# Side-chain substitutions in a nanobody against a bacterial DNA-binding protein

The starting design is a nanobody that lies against a largely helical surface of its target, a DNA-binding protein from Gammaproteobacteria. All structures and binding effects described here are computed, not measured.

Target sequence: MSHTINDPAAILASALAHHRDGLDPELIELPESAVFPHLIPAQPSTARKSRVTGTLLGKPTPPFVKRGRSVRYRLKDVLDWLADGDAYGNTAEACLAGGAHGDA

Starting nanobody: EVQLLESGGGEVQPGGSLRLSCAASGFTGRLIVDSWYRQAPGKQREWVSIIIPTGSTLYAESVKGRFTISRDNAKNTLYLQMSSLRAEDTAVYYCAREDLGGYRNPGGQLDYWGQGTLVTVKP

In silico complex, binder last:
């Protein structure tokens, strides 16, 4: 039976489930297609350029690792990148503001 | 104390539509991932859809194009709009919430689950 191509969404869903189960996010590696554009709002082509330039969305690019021919991102490095500076932009601020306004 | 409560399940004919709701309370995290899972009789629980803090949405291949996840932050409510329902969509549907920033707080709870709502699509 032919091997089915892995679904990046399923890979990300599995990684998030392992993180929920307490697996250290430093031990969770994601392929580029699972990180972009899902966790970090940039196209895979932008991610590839960022690895040359060192800059992604106005910030230093998250560290990446090479596993043979593939590029991987540790979930911890992605989460740290998202937590730093303006990575959350209006979406994260809007979520927090909505929660704050919901106080009763 | 974080609580999640699903509603909106029921019986529907093939091709029909339902909207599930998940009311969340008591949560104040910044990096929130909300998701729907389902578990059919005799099967393992499987992910259905995820919405992440950026607003990006993910769908299992089996539901792509038929289901839409959304979140109303003002009401702290997660939705799953289901259309073109099929018999194989029959399952108990669960909402789940994860705080991705929780790994920075040793001993903190990372995820929360609702009790589930049954969706039955008649054969």
């Amino acid at each position: 039976m032919s091997h089915t191509i892995n679904d990046p969404a399923a890979i990300l869903a599995s990684a998030l489930a392992h993180h929920r189960d307490g697996l250290d996010p430093e031990l969770i590696e994601l392929p580029e297609s699972a990180v972009f554009p899902h966790l970090i709002p940039a196209q895979p082509s932008t991610a590839r350029k960022s690895r040359v330039t060192g800059t992604l969305l106005g910030k230093p690019t998250p560290p990446f690792v090479k596993r043979g021919r593939s590029v991987r991102y540790r979930l911890k490095d992605v989460l740290d990148w998202l937590a730093d500076g303006d990575a959350y932009g209006n979406t994260a601020e809007a979520c927090l503001a909505g929660g704050a306004h919901g106080d009763a | 104390e974080v609580q999640l409560l699903e509603s909106g399940g029921g019986e529907v004919q093939p091709g029909g539509s339902l909207r599930l709701s998940c009311a969340a309370s008591g949560f104040t995290g910044r990096l929130i991932v909300d998701s729907w899972y389902r578990q059919a009789p005799g099967k393992q629980r499987e992910w259905v859809s995820i919405i992440i803090p950026t607003g990006s949405t993910l769908y299992a291949e089996s539901v792509k194009g038929r289901f839409t996840i959304s979140r109303d932050n003002a009401k702290n409510t997660l939705y799953l709009q289901m259309s073109s329902l099929r018999a194989e969509d029959t399952a108990v549907y669960y909402c789940a919430r994860e705080d991705l920033g929780g790994y920075r707080n040793p001993g903190g709870q990372l995820d929360y689950w609702g009790q589930g709502t049954l969706v039955t699509v008649k054969p």

Residues are numbered sequentially along each chain, without an antibody scheme. The nanobody's Trp47, Ile50 and Leu58 cover target Ala9, Leu12 and Ala13, while its Tyr37, Glu98 and Asp111 gather around target Arg20. CDR2 meets the target loop bearing His38 and Pro41. In CDR3, Leu100, Tyr103 and Arg104 reach a helical patch around target Leu79 and Asp80.

Each variant is built from, and compared with, the best design so far, called the parent.

## L100W

L100W scores about level with the parent. In CDR3, Leu100 rests on target Leu79 alone, whereas the larger indole also reaches Leu16, Leu39 and Leu82. This wider hydrophobic contact brings no clear predicted gain, and leucine stays.

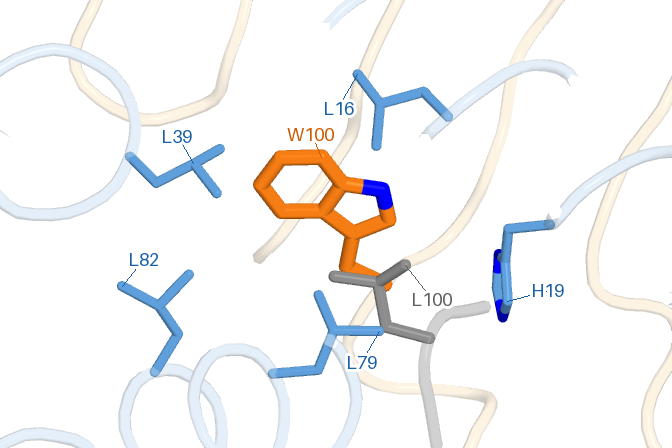
L100W beside target Leu16, Leu39, Leu79 and Leu82, with the old side chain gray, the new one orange and target residues blue. In every panel, a dashed line is a polar contact in that particular model; the description keeps to bonds found in a majority of the models.

## G29V and R104T

The G29V, R104T variant is predicted to bind worse and is set aside. In the parent, Gly29 makes no lasting target contact and Arg104 forms a salt bridge with target Asp80. The variant cannot be placed reliably on the target, so the cause is uncertain: threonine removes a charge, and valine may restrict the CDR1 backbone.

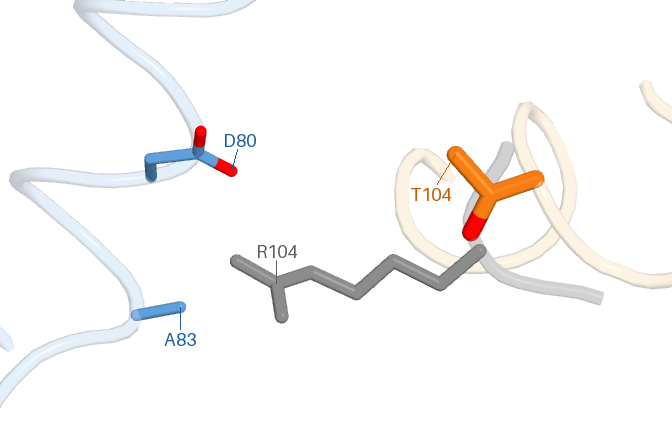
R104T near target Asp80 and Ala83, with the variant superimposed on the parent's pose.

## R30Y and R104K

Together, R30Y and R104K leave predicted binding about the same. The nanobody's Arg30 only grazes target Tyr88 and Leu96, while tyrosine settles on target Ala83 in a shifted pose. Lys104, still positive, preserves the salt bridge to target Asp80. Neither substitution is kept.

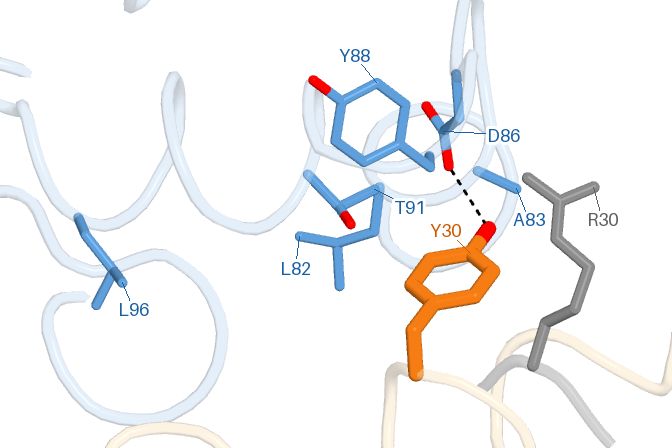
R30Y among target Ala83, Tyr88 and Leu96.

## R30F

R30F is expected to make little difference. Like tyrosine, phenylalanine trades arginine's glancing contacts for packing on target Ala83, and the nanobody's Leu100 gains contact with target Leu16. A ring appears to be tolerated here without clear benefit, so the parent stands.

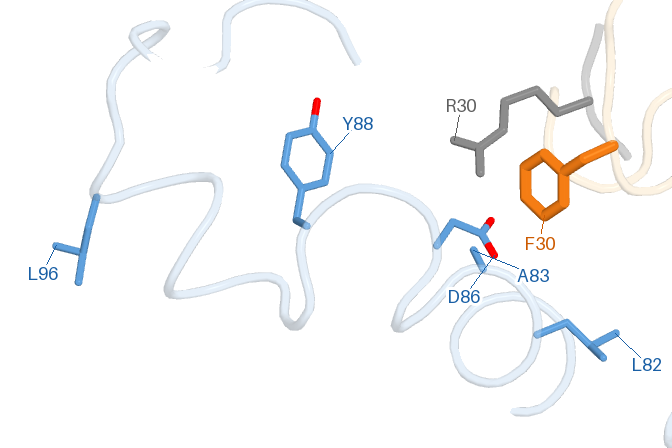
R30F with target Ala83, Tyr88 and Leu96.

## D111S

D111S is predicted to strengthen binding. Asp111 of CDR3 lies against target Arg20 without forming a salt bridge. Serine keeps that packing and adds a hydrogen bond to the arginine's backbone. A small, neutral hydroxyl plausibly costs less to withdraw from water than a carboxylate does. This variant becomes the parent.

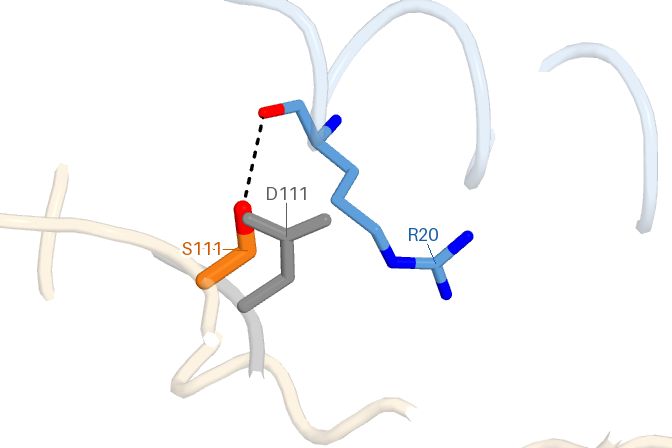
D111S beside target Arg20.

## L110I

With L110I, predicted binding hardly moves. Leucine only brushes target His19, and its β-branched isomer packs against it. Elsewhere, the nanobody's Leu31 meets target Leu82 and its Ser35 hydrogen-bonds to target Arg20. These additions yield no evident advantage, and the substitution is dropped.

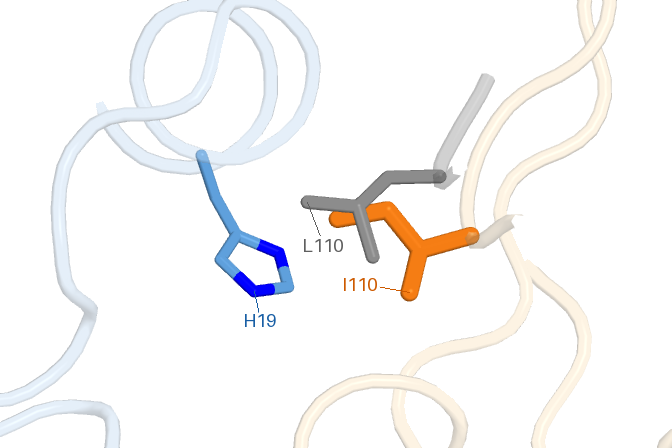
L110I next to target His19.

## E98L

E98L scores above the parent and is carried forward. Glu98 has a hydrogen bond to target His19 and a salt bridge to Arg20. Leucine gives up both, yet still packs on those residues and adds target Leu16. The nanobody's Tyr103 and Leu110 also close onto target His19. The site seems to reward covering the nonpolar parts of these side chains more than pairing their polar ends.

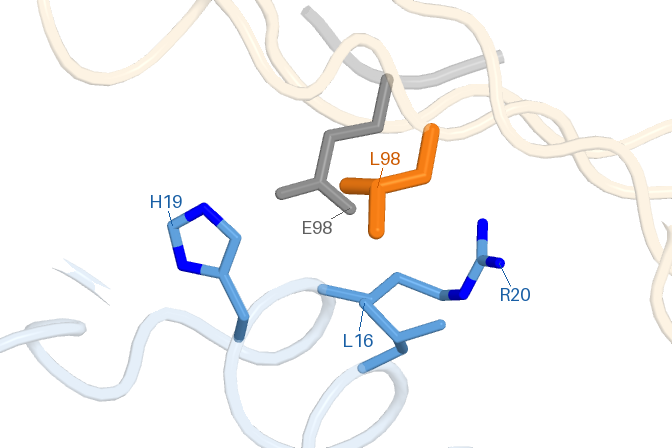
E98L facing target Leu16, His19 and Arg20.

## L98E and G101S

Combining L98E with G101S is expected to hurt. Glutamate recovers its polar bonds to target His19 and Arg20 but loses leucine's contact with Leu16. The nanobody's Ser56 also releases target His38, and its Leu110 leaves target His19. Neither glycine nor serine at 101 engages the target steadily, so the reversal at 98 is the likelier cause, though a backbone effect remains possible. The parent is retained.

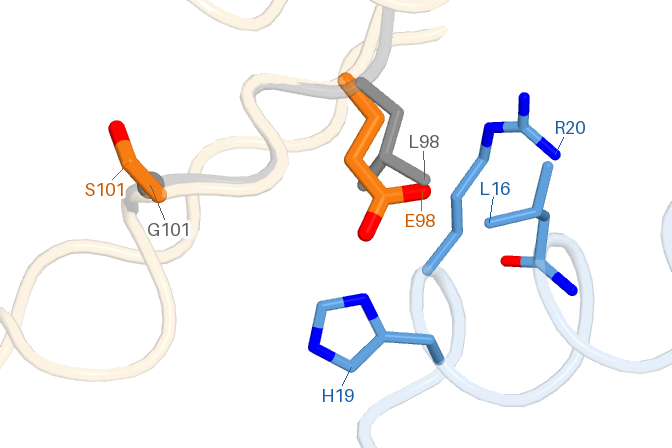
L98E and G101S, with target Leu16, His19 and Arg20.

## L98H and L100Y

The variant carrying L98H and L100Y scores below the parent and is discarded. His98 keeps leucine's packing partners and adds hydrogen bonds to target His19 and Arg20, while residue 100 moves from target Leu79 to Ala83. The pose shifts: the nanobody's Tyr37 gains target Ala13 and Ala17, but its Thr54 and Ser56 lose their hydrogen bonds to target His38. The effects of the two substitutions cannot be separated.

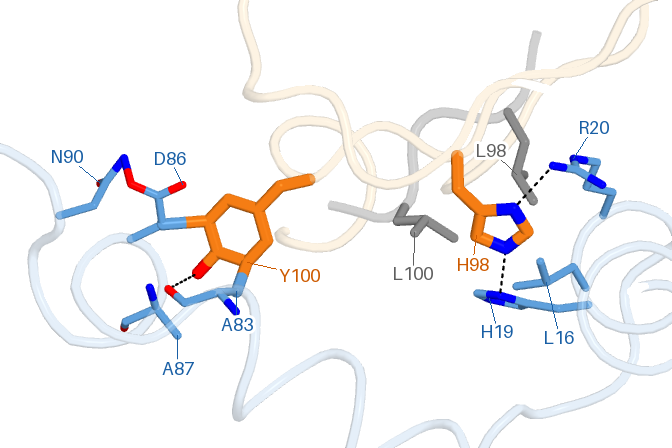
L98H and L100Y, with target Leu16, His19, Arg20 and Ala83.

## Y112F

Y112F is predicted to be roughly neutral. Tyr112 of CDR3 skims target Arg20, and phenylalanine has no persistent contact. The hydroxyl appears to matter little at this margin of the interface, and the parent is unchanged.

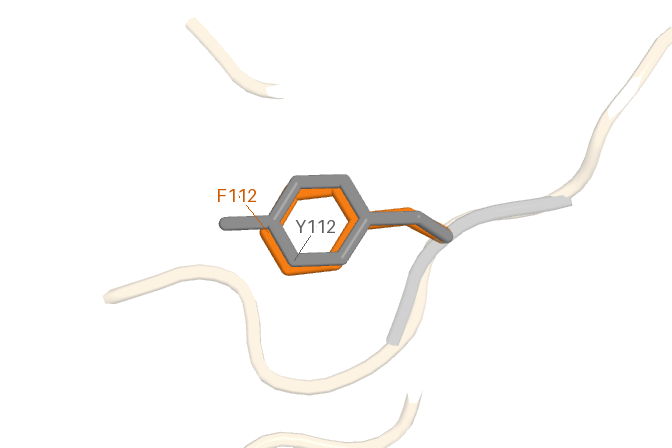
Y112F, with no target residue near enough to show.

## Q109K

Q109K scores much like the parent and is not adopted. Neither glutamine nor lysine holds a contact with the target, so the added positive charge presumably finds no partner.

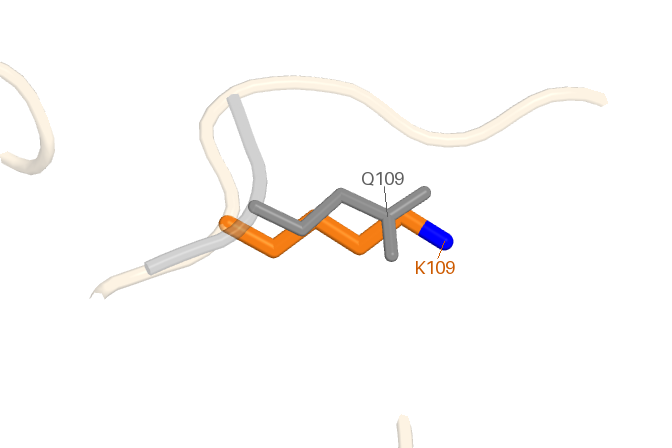
Q109K, with no target residue in close range.

## L58M and S111D

L58M with S111D is predicted to weaken binding sharply. Met58 keeps leucine's contacts with target Ala9, Leu12 and His38 and adds Ala13. Asp111 packs on target Arg20, as serine does, and now forms a salt bridge too. These contacts do not explain the loss. The earlier advantage of serine casts suspicion on aspartate, but methionine may contribute. Both are rejected.

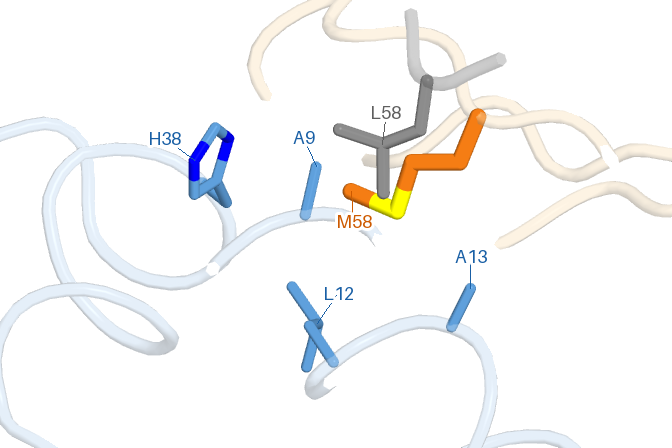
L58M against target Ala9, Leu12, Ala13 and His38.

## P53F and L110N

The P53F, L110N variant is predicted to bind better. In CDR2, Pro53 scarcely reaches target Leu96, whereas phenylalanine rests on target Pro41. In CDR3, Asn110 replaces packing on target His19 with a hydrogen bond, a natural pairing of amide and imidazole.

The nanobody also shifts. Its Arg30 and Tyr37 bond to the target backbone at Leu82 and Ala13, respectively, while its Thr54 and Ser56 lose their bonds to target His38. The credit belongs to the pair, and both enter the parent.

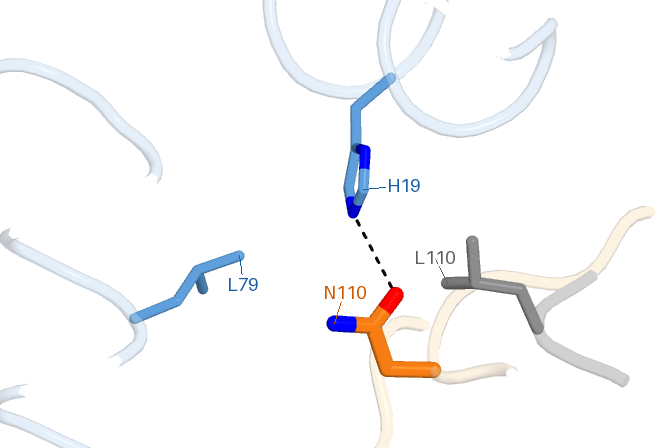
L110N with target His19 and Leu79.

## A96W and N110L

A96W combined with N110L scores far below the parent. Tryptophan packs on target Arg20 just as alanine does, while Leu110 forfeits the hydrogen bond to target His19 and only grazes Leu79. In the altered pose, CDR2 gains contacts with the target loop, but framework Tyr37 leaves target Ala13 and Ala17. The bulky indole may push the helix away, or the missing amide may matter. Neither substitution survives.

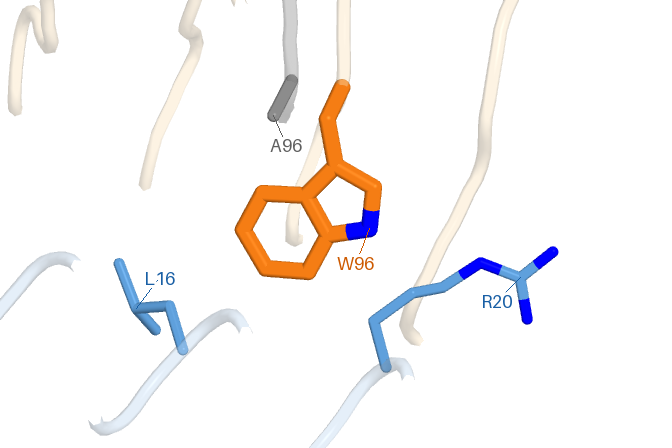
A96W near target Leu16 and Arg20.

## L100W in the current parent

This time L100W is predicted to bind far worse. Leu100 now sits on target Leu82 and Ala83, and tryptophan instead packs on and hydrogen-bonds to target Leu79 and Asp80. The pose changes, and despite some new contacts, framework Tyr37 and Trp47 lose target Ala13 and Ala9, respectively. Bulk that the starting design tolerates apparently no longer fits, and leucine remains.

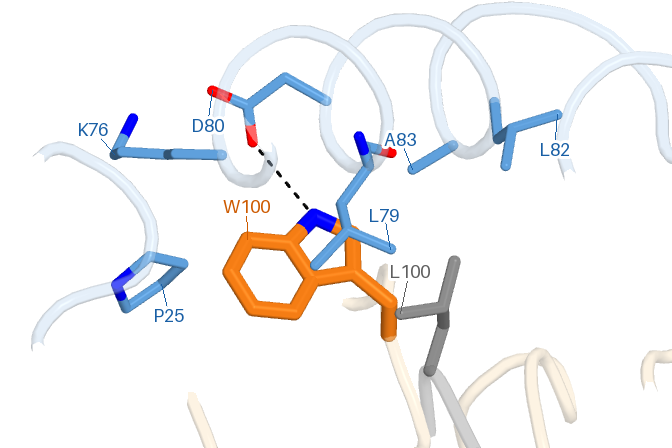
L100W among target Leu79, Asp80, Leu82 and Ala83.

## I52N and R104N

Predicted binding is about unchanged by I52N with R104N. Asn52 exchanges isoleucine's packing on target His38 for a hydrogen bond to its backbone. Arg104 has only slight contact with target Asp80, Ala83 and Asp84 in this parent, which may be why a disengaged asparagine is tolerated. The nanobody's Tyr103 gains a hydrogen bond to target Lys76, and its Ser111 loses one to target Arg20. The pair is not kept.

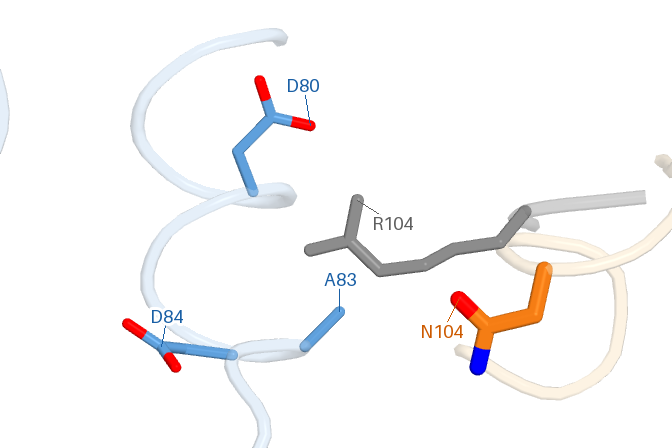
R104N near target Asp80, Ala83 and Asp84.

## S35D

S35D is expected to hurt binding. Ser35 hydrogen-bonds to target Arg20, and aspartate turns this into a salt bridge. CDR2 regains bonds to target His38, but the nanobody's Tyr37 loses packing on target Ala13, among other rearrangements. The ion pair may not repay the cost of stripping water from a carboxylate. Serine stays.

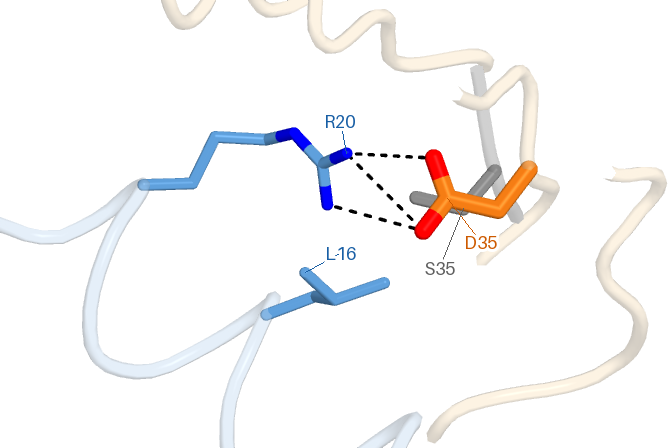
S35D beside target Leu16 and Arg20.

## T57I

T57I is expected to help, and it joins the parent. Neither side chain makes a lasting target contact, so the effect is probably indirect, perhaps through the shape of CDR2. In that loop, Thr54 packs on target His38 and bonds to its backbone, and Phe53 moves from target Pro41 to Leu82. The nanobody's Leu98 loses packing on target Leu79. Similar changes accompany S35D, so they do not by themselves explain the gain.

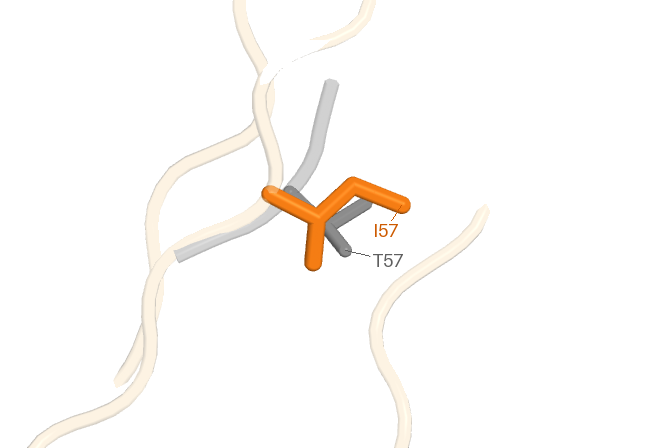
T57I, with no target residue close enough to appear.

## I52D and L98V

I52D together with L98V is predicted to weaken binding greatly. In the parent, Ile52 packs on target His38, and Leu98 lightly touches target Leu16, His19, Arg20 and Leu79. No dependable pose emerges for the variant. A charge against the target loop or a shorter side chain at 98 could be responsible, but both ideas are conjecture. The parent stands.

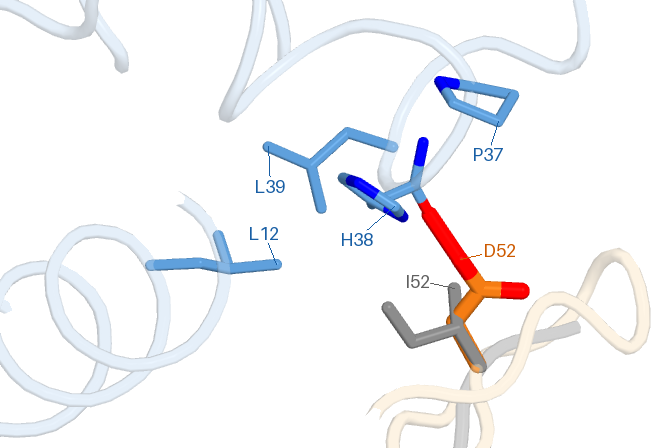
I52D with target Leu12, Pro37, His38 and Leu39.

## The design with P53F, T57I, E98L, L110N and D111S

The best design overall carries these five substitutions. It is predicted to bind far better than the starting nanobody, and its interface is modelled with confidence.

Final nanobody: EVQLLESGGGEVQPGGSLRLSCAASGFTGRLIVDSWYRQAPGKQREWVSIIIFTGSILYAESVKGRFTISRDNAKNTLYLQMSSLRAEDTAVYYCARLDLGGYRNPGGQNSYWGQGTLVTVKP

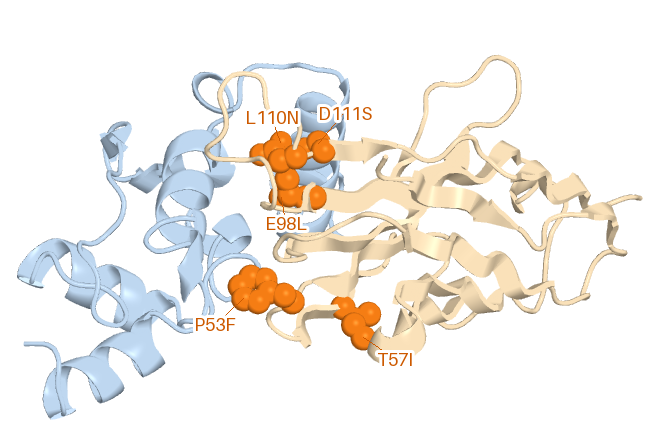
The final complex, with the target pale blue, the nanobody pale orange and side chains that differ from the start as orange spheres.

## What the target asks of a binder

The predictions favor aromatic and aliphatic cover for the target's helical alanines at 9, 10, 13 and 17, supplied by the nanobody's Tyr37, Trp47, Ile50, Leu58 and Trp113. Its Ile52, Thr54 and Ser56 hold target His38 through packing and hydrogen bonds, with isoleucine favored just outside the interface at 57. The target helix from Lys76 to Ala83 takes hydrophobic contact from the nanobody's Phe53, Leu100 and Tyr103. Nanobody Arg45 and Arg104 pair with target Asp21 and Asp80, although Arg104 appears replaceable in some settings.

Around target His19 and Arg20, the predictions favor neutral binder side chains: serine at 35 and 111, leucine at 98 and, on evidence from paired substitutions, alanine at 96 and asparagine at 110. They argue against adding carboxylates here, since every variant that introduces one scores below its parent despite a salt bridge to target Arg20. In the later pose they also disfavor tryptophan at 100, and possibly at 96, where added bulk coincides with loss of framework contact with the alanine-rich helix.